# Designing a nanobody against a FeoA-like domain

The target is a ferrous iron transporter FeoA-like domain-containing protein from Pseudomonadota.

Target sequence: MSEEAEIESDIGKIYRILSLRKCPLSQRVSLYTRGIIPGKEIRLRQISPLGDPLIVEINQQTFAINRDMWSCFDLEECRS

Starting nanobody (both chains are numbered sequentially): QVQLVESGGGVVQAGGSLRLSCAASGSTLPIYSMAWYRQAPGNVRRLVAAISSSTGRTNYEDSVRGRFTISRDNAENTVSLQMNSLKPEDTAIYYCNVVLPGPDGPFYEYSWGQGTQVTVSS

Backbone model:
């Protein structure tokens, strides 16, 4: 029903970043500086207790990102 | 930057009560949410209770629901946790947490207090 329920079921899953084309340019620069780039794997570690922000992991580094930002990543789920 | 000052921990008999308090200072950015986490020896830090700064919406760990109450004072940027009917299993270091906008881009920053020990003896 809601995006909230789907995201909660995805906790722990690993995704590959296919593209950041939908992200605003200024945000893409910040993402690139942190190593969040196409080809990298990103894991949804947890959802903050009130639904936002999301806690994600890339290269063993943890980030808190805006929930709406998740939708601008073009992602492909990795099966494992 | 933001500083968190925790108080109210201590040693108490089972069935007793404690009130934890945490004041956030030094930030001009809006705080999105405030929370209490706890960590028992040998375990990971886990949520106890959280409260939204804008709506007052709350979330509680099941084991504390009905016994603990989180509250906030947005004018003072203070969060409190009233803990009643304490049990030995509540023994842990309790940490205050705030979520605020990060320095750039789409990121947020979690800020943590130093922790305050709560010990419940039987």
């Amino acid at each position: 029903m809601s995006e909230e329920a789907e995201i909660e079921s995805d906790i722990g899953k690993i995704y590959r970043i296919l593209s950041l084309r939908k992200c605003p340019l200024s945000q893409r620069v910040s993402l690139y500086t942190r190593g969040i780039i196409p080809g990298k794997e990103i894991r949804l570690r947890q959802i903050s207790p009130l639904g936002d922000p999301l806690i994600v992991e890339i290269n063993q580094q943890t980030f808190a990102i805006n929930r709406d930002m998740w939708s601008c990543f073009d992602l492909e789920e990795c099966r494992s | 930057q933001v500083q968190l000052v925790e108080s109210g921990g201590g040693v108490v008999q089972a069935g007793g009560s404690l009130r934890l308090s945490c004041a956030a200072s030094g930030s001009t950015l809006p705080i999105y949410s405030m929370a209490w986490y706890r960590q028992a020896p040998g375990n990971v830090r886990r949520l106890v209770a959280a409260i939204s700064s804008s709506t007052g919406r709350t979330n509680y760990e099941d084991s504390v629901r009905g016994r603990f109450t989180i509250s906030r004072d947005n004018a003072e940027n203070t969060v409190s946790l009233q803990m009643n009917s304490l049990k030995p299993e509540d023994t842990a270091i309790y940490y205050c947490n705030v979520v605020l906008p990060g320095p750039d881009g789409p990121f947020y920053e979690y800020s943590w207090g130093q922790g305050t020990q709560v010990t419940v003896s039987s």

All structures and binding effects described here are computed, and none has been checked by experiment.

## Design 1: S52→G and P106→T

What happens if the starting nanobody, our first parent, takes glycine at 52 in CDR2 and threonine at 106 in CDR3?

Prediction: Together the mutations are about neutral. Either residue at 52 only grazes the target's L50. Threonine keeps proline's contact with target M69 and reaches S30, but gives up Q27, L31 and a backbone hydrogen bond with N66. Binder D104 gains a hydrogen bond to S30, while F107 stops touching it. Gains and losses may cancel, and the parent stays.

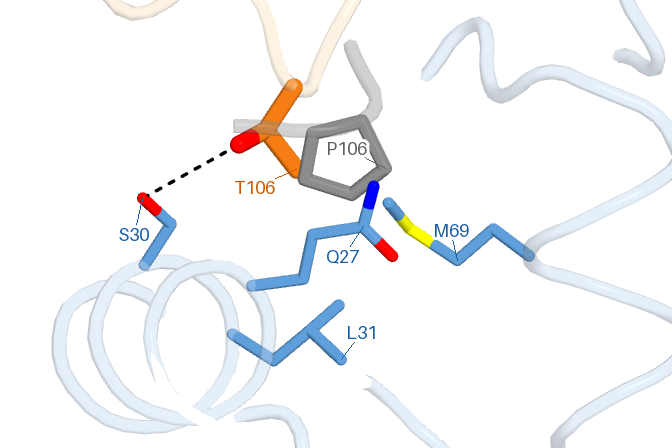
P106→T beside target Q27, S30, L31 and M69, with the old side chain gray, the new one orange and target residues blue. Dashes in these pictures mark polar contacts in a single prediction; the text follows the consensus of the predictions, so the two can differ.

## Design 2: F107→Y

How does the nanobody respond to a hydroxyl on its CDR3 ring at 107?

Prediction: The design is a much poorer predicted binder. The parent's F107 nestles among target S30, L31, R34, I36, F63 and I65, a largely nonpolar pocket. With tyrosine, no reliable binding arrangement emerges. The hydroxyl may lack room or a polar partner, so phenylalanine stays.

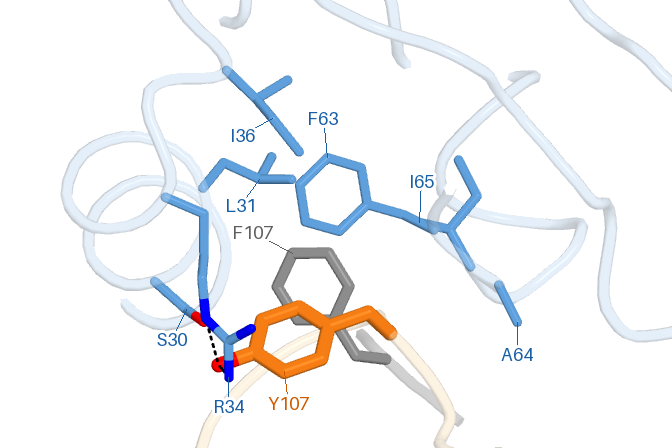
F107→Y with target S30, L31, R34, I36, F63 and I65.

## Design 3: Y32→N

What comes of replacing a CDR1 tyrosine with the smaller asparagine?

Prediction: The mutation is predicted to improve binding. Y32 has no consistent contact with the target, whereas N32 brushes target D52, and binder P106 now also touches target S30. A small polar residue may fit better beside D52, though such light contacts explain little. This design becomes the parent.

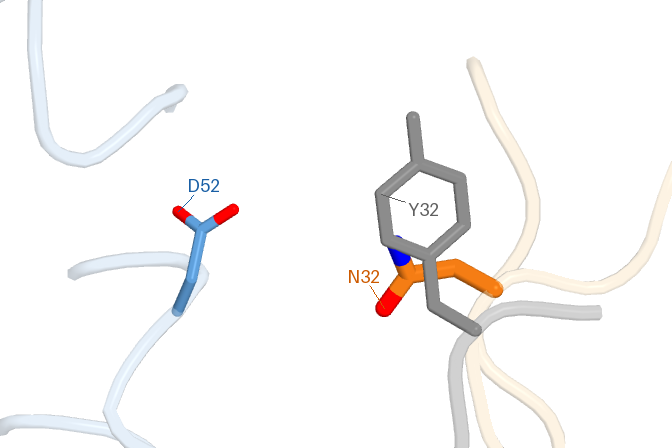
Y32→N near target D52.

## Design 4: F107→M and Y110→F

How does CDR3 fare with methionine at 107 and phenylalanine at 110?

Prediction: The calculation strongly disfavors the pair. The binder no longer settles into a dependable position. Methionine replaces the pocket's rigid ring with a flexible chain. Y110 lies against target P53, I55 and A64 and hydrogen-bonds to S48, a bond that phenylalanine's side chain cannot make. Either change could be responsible, and neither is kept.

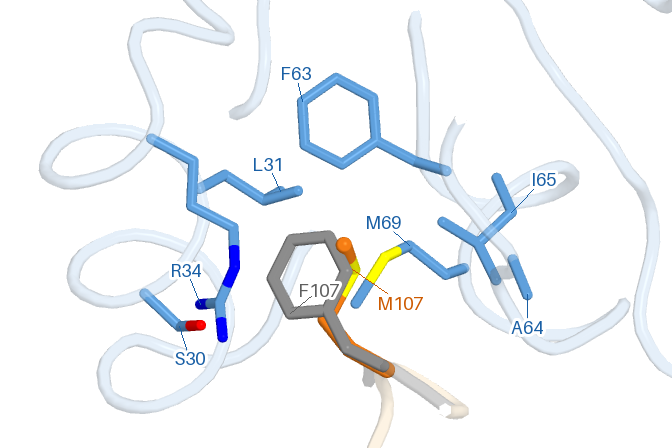
F107→M with target L31, R34, F63 and I65.

## Design 5: L100→I and P106→V

What do two branched, nonpolar substitutions in CDR3 do?

Prediction: The predicted effect is positive. Neither residue at 100 steadily touches the target. V106 keeps proline's contacts with target Q27 and M69 and its backbone bond with N66, while trading S30 for nonpolar L31. The binder's G105 backbone also bonds to N66, and Y108 meets target D52. The loop may sit more snugly, but the credit cannot be divided. Both mutations enter the parent.

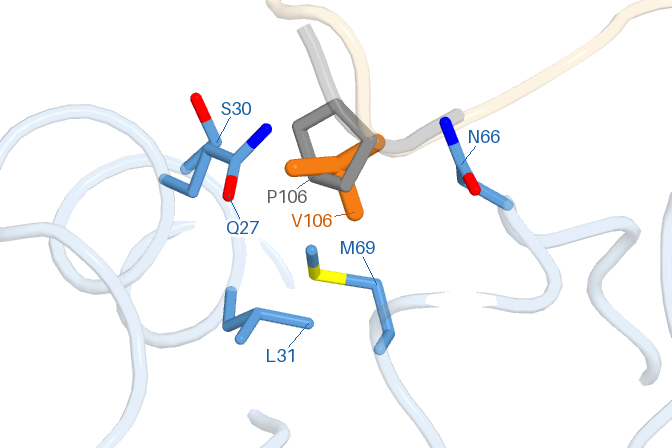
P106→V with target Q27, S30, L31, N66 and M69.

## Design 6: S52→R

What if CDR2 carries a long, positively charged side chain at 52?

Prediction: The mutation is predicted to be harmless, with no clear benefit. Where serine skims target L50, arginine rests against it and hydrogen-bonds to its backbone. Meanwhile binder Y108 loses its packing against target D52, which may offset the gain. Serine stays.

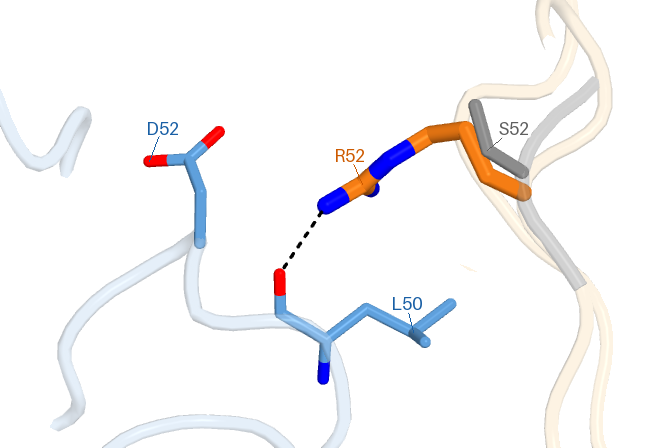
S52→R near target L50 and D52.

## Design 7: V106→Q

How does the longer, polar glutamine compare with valine at 106?

Prediction: It is predicted to impair binding severely. Glutamine hydrogen-bonds to target Q27 and retains the backbone bond with N66, but leaves L31 and M69. Binder F107 picks up M69, while D104 and Y108 lose packing on target S30 and D52. The new polar bond seems a poor exchange for valine's nonpolar fit, so the parent is unchanged.

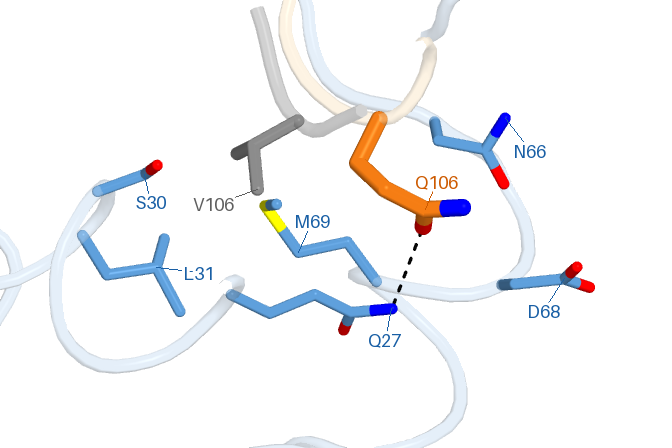
V106→Q with target Q27, L31, N66 and M69.

## Design 8: F107→D

What follows from placing a negative charge at 107?

Prediction: The predicted effect is strongly negative. Aspartate forms a salt bridge with target R34 but abandons the rest of the pocket. Binder V106 also loses target Q27 and its backbone bond with N66, although its neighbors form new bonds to N66. A charge pair apparently cannot replace the buried ring, and F107 remains.

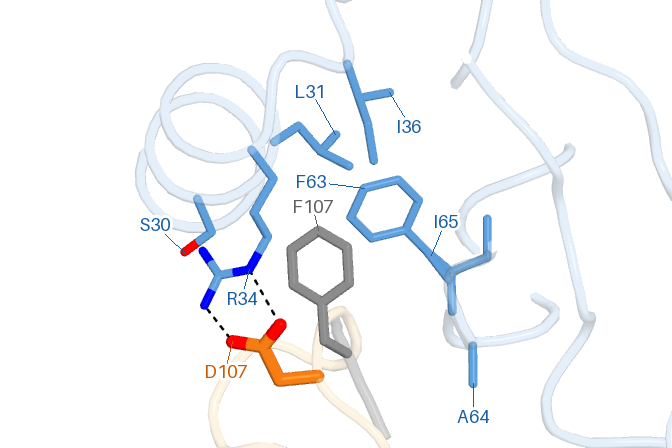
F107→D with target L31, R34, I36, F63 and I65.

## Design 9: V106→F and Y110→P

What happens when CDR3 takes phenylalanine at 106 and proline at 110?

Prediction: This is a far poorer predicted binder. F106 keeps valine's contacts and extends to target I65 and F73. P110, however, loses tyrosine's hydrogen bond to target S48 and its packing on P53, I55 and A64. That loss is a plausible cause, but crowding by F106 cannot be excluded. Both mutations are dropped.

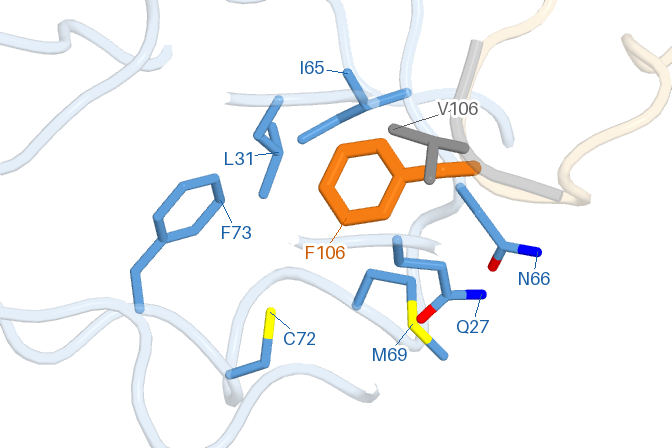
V106→F with target Q27, L31, I65, M69 and F73.

## Design 10: F107→L

What does leucine, also nonpolar, do in place of phenylalanine at 107?

Prediction: It is predicted to be very harmful. Leucine still touches target R34, F63 and I65, but misses S30, L31 and I36. Binder Y108 also loses packing on target D52. Nonpolar character alone seems insufficient without the ring's size and flat shape. The parent keeps F107.

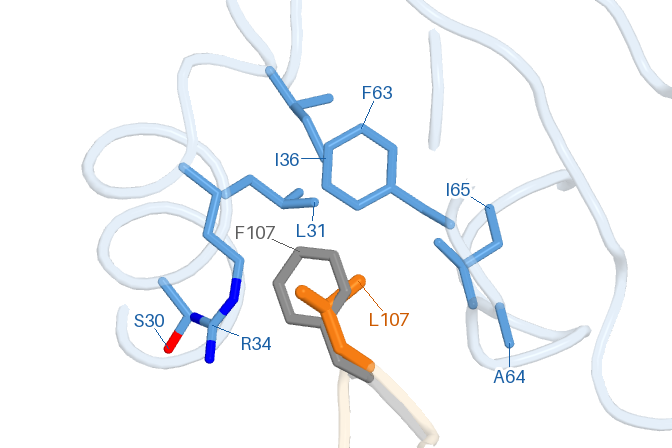
F107→L with target S30, L31, R34, I36, F63 and I65.

## Design 11: Y108→T

How does the design change when CDR3's tyrosine at 108 becomes threonine?

Prediction: The calculation heavily disfavors it. Threonine retains packing on target P53 and A64 and the backbone bond with A64. It loses tyrosine's hydrogen bond to D52 and packing on D52, I65 and N66, while binder Y110 loses its bond to target S48. Threonine's hydroxyl probably sits on too short a side chain, and Y108 stays.

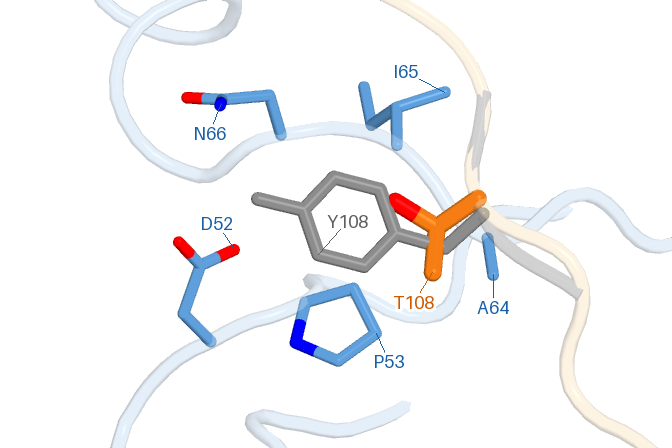
Y108→T with target D52, P53, A64, I65 and N66.

## Design 12: P101→I

What is the effect of exchanging CDR3's proline at 101 for isoleucine?

Prediction: The result is a better predicted binder. Neither residue makes a lasting target contact. Elsewhere, binder N32 gains a hydrogen bond to the backbone of target D52, and Y108 stops touching I65. Removing proline's backbone constraint may let the loops settle differently, an indirect effect the contacts cannot confirm. This design is the new parent.

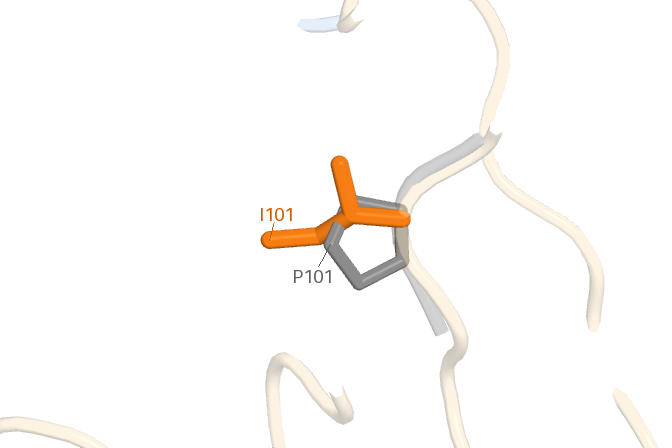
P101→I, with no target residue close enough to be drawn.

## Design 13: S52→R

How does arginine at 52 behave now that the parent carries I101?

Prediction: The predicted effect is again about neutral. Arginine replaces serine's glancing contact with packing on target L50 and hydrogen bonds to the backbones of L50 and D52. These may only repay the cost of ordering and desolvating a long, charged side chain. Serine is retained.

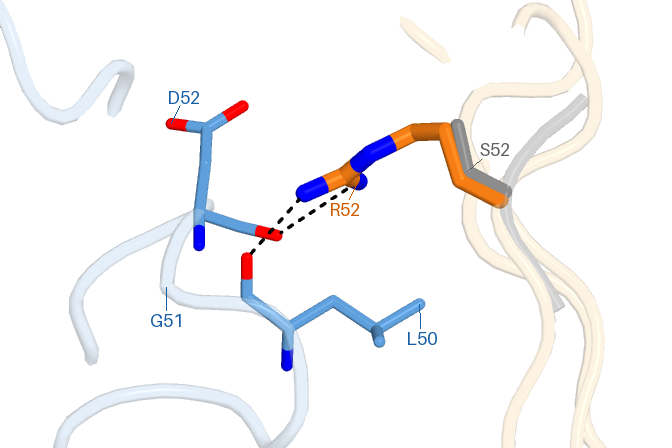
S52→R with target L50, G51 and D52.

## Design 14: V106→I

What difference does one extra carbon at 106 make?

Prediction: Predicted binding is essentially unchanged. Isoleucine keeps target Q27, M69 and the backbone bond with N66, but loses L31, while binder R57 gains packing on target L50. The site seems to accept either compact, branched residue, and valine stays.

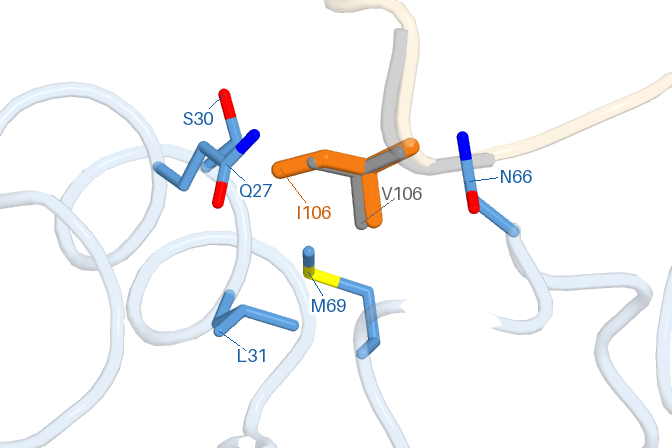
V106→I with target Q27, L31, N66 and M69.

## Design 15: Y108→W

How does tryptophan's larger ring system compare with tyrosine at 108?

Prediction: The mutation is predicted to impair binding. Tryptophan preserves packing on target D52, P53 and N66 and the backbone bond with A64. Yet tyrosine's hydrogen bond to D52 disappears, as does binder N32's bond to that residue's backbone. Extra ring surface apparently does not compensate, so the parent stands.

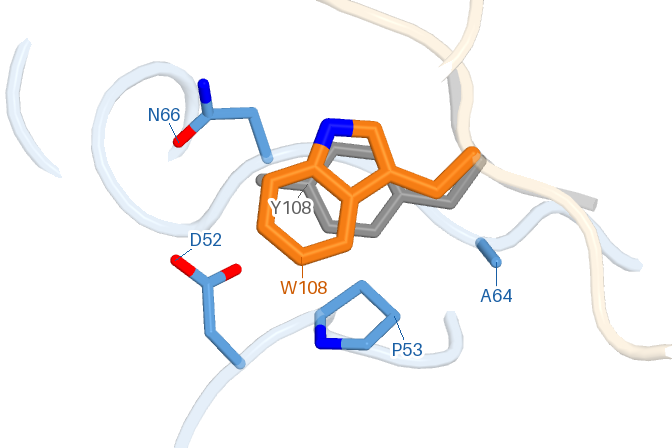
Y108→W with target D52, P53, A64 and N66.

## Design 16: Y108→F

What happens if 108 keeps its ring but has no hydroxyl?

Prediction: The design is a poorer predicted binder. The packing and backbone bond persist, and only the hydrogen bond to target D52 goes. This suggests that the hydroxyl matters in its own right, while the larger penalty for threonine suggests that the ring does too. Y108 is kept.

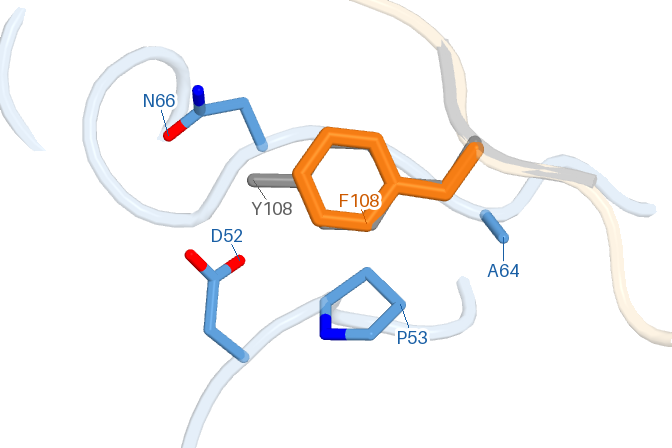
Y108→F with target D52, P53, A64 and N66.

## Design 17: A50→W and V99→W

What comes of tryptophans at 50 in CDR2 and 99 in CDR3?

Prediction: The pair is predicted to be highly harmful. W50 touches target L50 as alanine does, but W99 loses valine's contact with P53. Binder R57, N59 and Y110 lose their hydrogen bonds to target L50, P49 and S48, respectively. Bulk at either position may displace the binder from this target loop. Neither mutation is adopted.

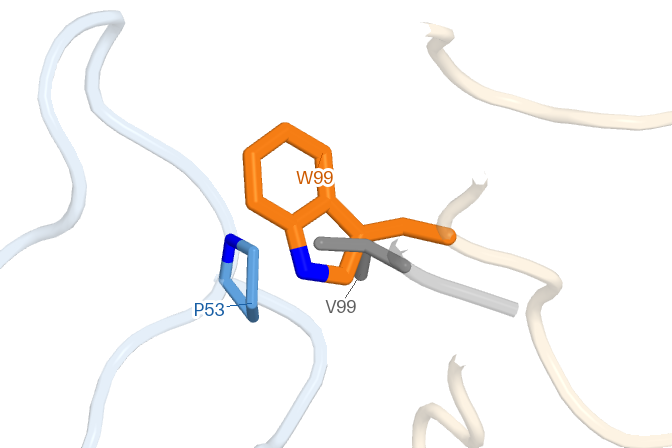
V99→W near target P53.

## Design 18: A50→M and Y108→K

How does the nanobody fare with methionine at 50 and lysine at 108?

Prediction: The predicted effect is sharply negative. No credible bound arrangement is found, so new contacts cannot be assessed. Lysine could in principle pair with target D52 but lacks tyrosine's ring, and methionine may crowd target L50, where alanine fits. Their effects cannot be separated, and the parent stays.

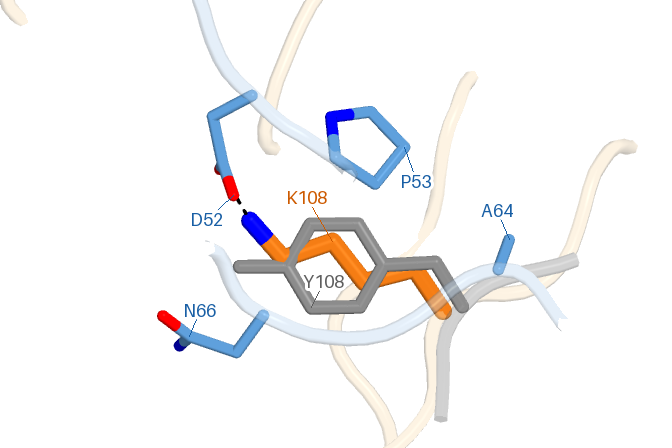
Y108→K with target D52, P53, A64 and N66.

## The resulting nanobody

Design 12 is the best overall, carrying Y32→N, L100→I, P101→I and P106→V. It is a far better predicted binder than the starting nanobody, and its interface is modeled with confidence.

Final sequence: QVQLVESGGGVVQAGGSLRLSCAASGSTLPINSMAWYRQAPGNVRRLVAAISSSTGRTNYEDSVRGRFTISRDNAENTVSLQMNSLKPEDTAIYYCNVVIIGPDGVFYEYSWGQGTQVTVSS

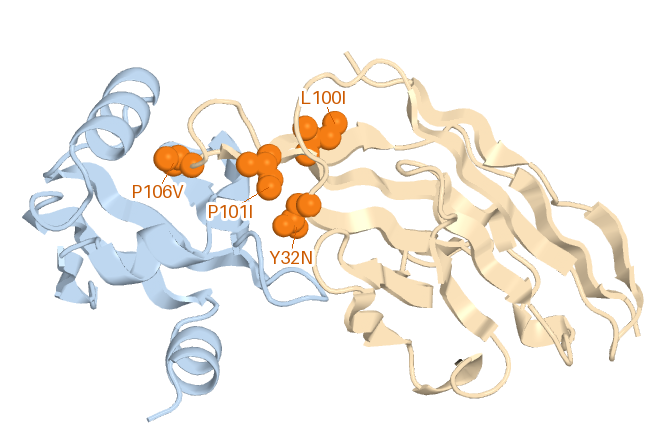
The final complex, with the target pale blue, the binder pale orange and side chains that differ from the start as orange spheres.

## What this target wants from a binder

The predictions favor an interface carried by CDR3. Binder 107 calls for phenylalanine in the pocket around target L31, R34, I36, F63 and I65. At 108, tyrosine supplies both a ring against target P53 and a hydroxyl for D52. Y110 similarly combines packing with a bond to target S48, though it is never changed alone. At 106, a compact residue such as valine or isoleucine suits target Q27 and M69. Backbone bonds to target A64 and N66 hold this stretch in place.

Around the target's loop from P49 to P53, the calculations favor the small, polar N32 in the binder and retain L47, A50, R57, N59 and V99. Isoleucine is preferred to proline at binder 101, apparently indirectly, while arginine at 52 adds bonds without predicted benefit.

The predictions argue against substitutions at 107 or 108, a long polar side chain at 106 and, less certainly because the mutations come in pairs, added bulk at 50 or 99. Above all, they disfavor giving up well-fitted nonpolar packing for a new hydrogen bond or salt bridge.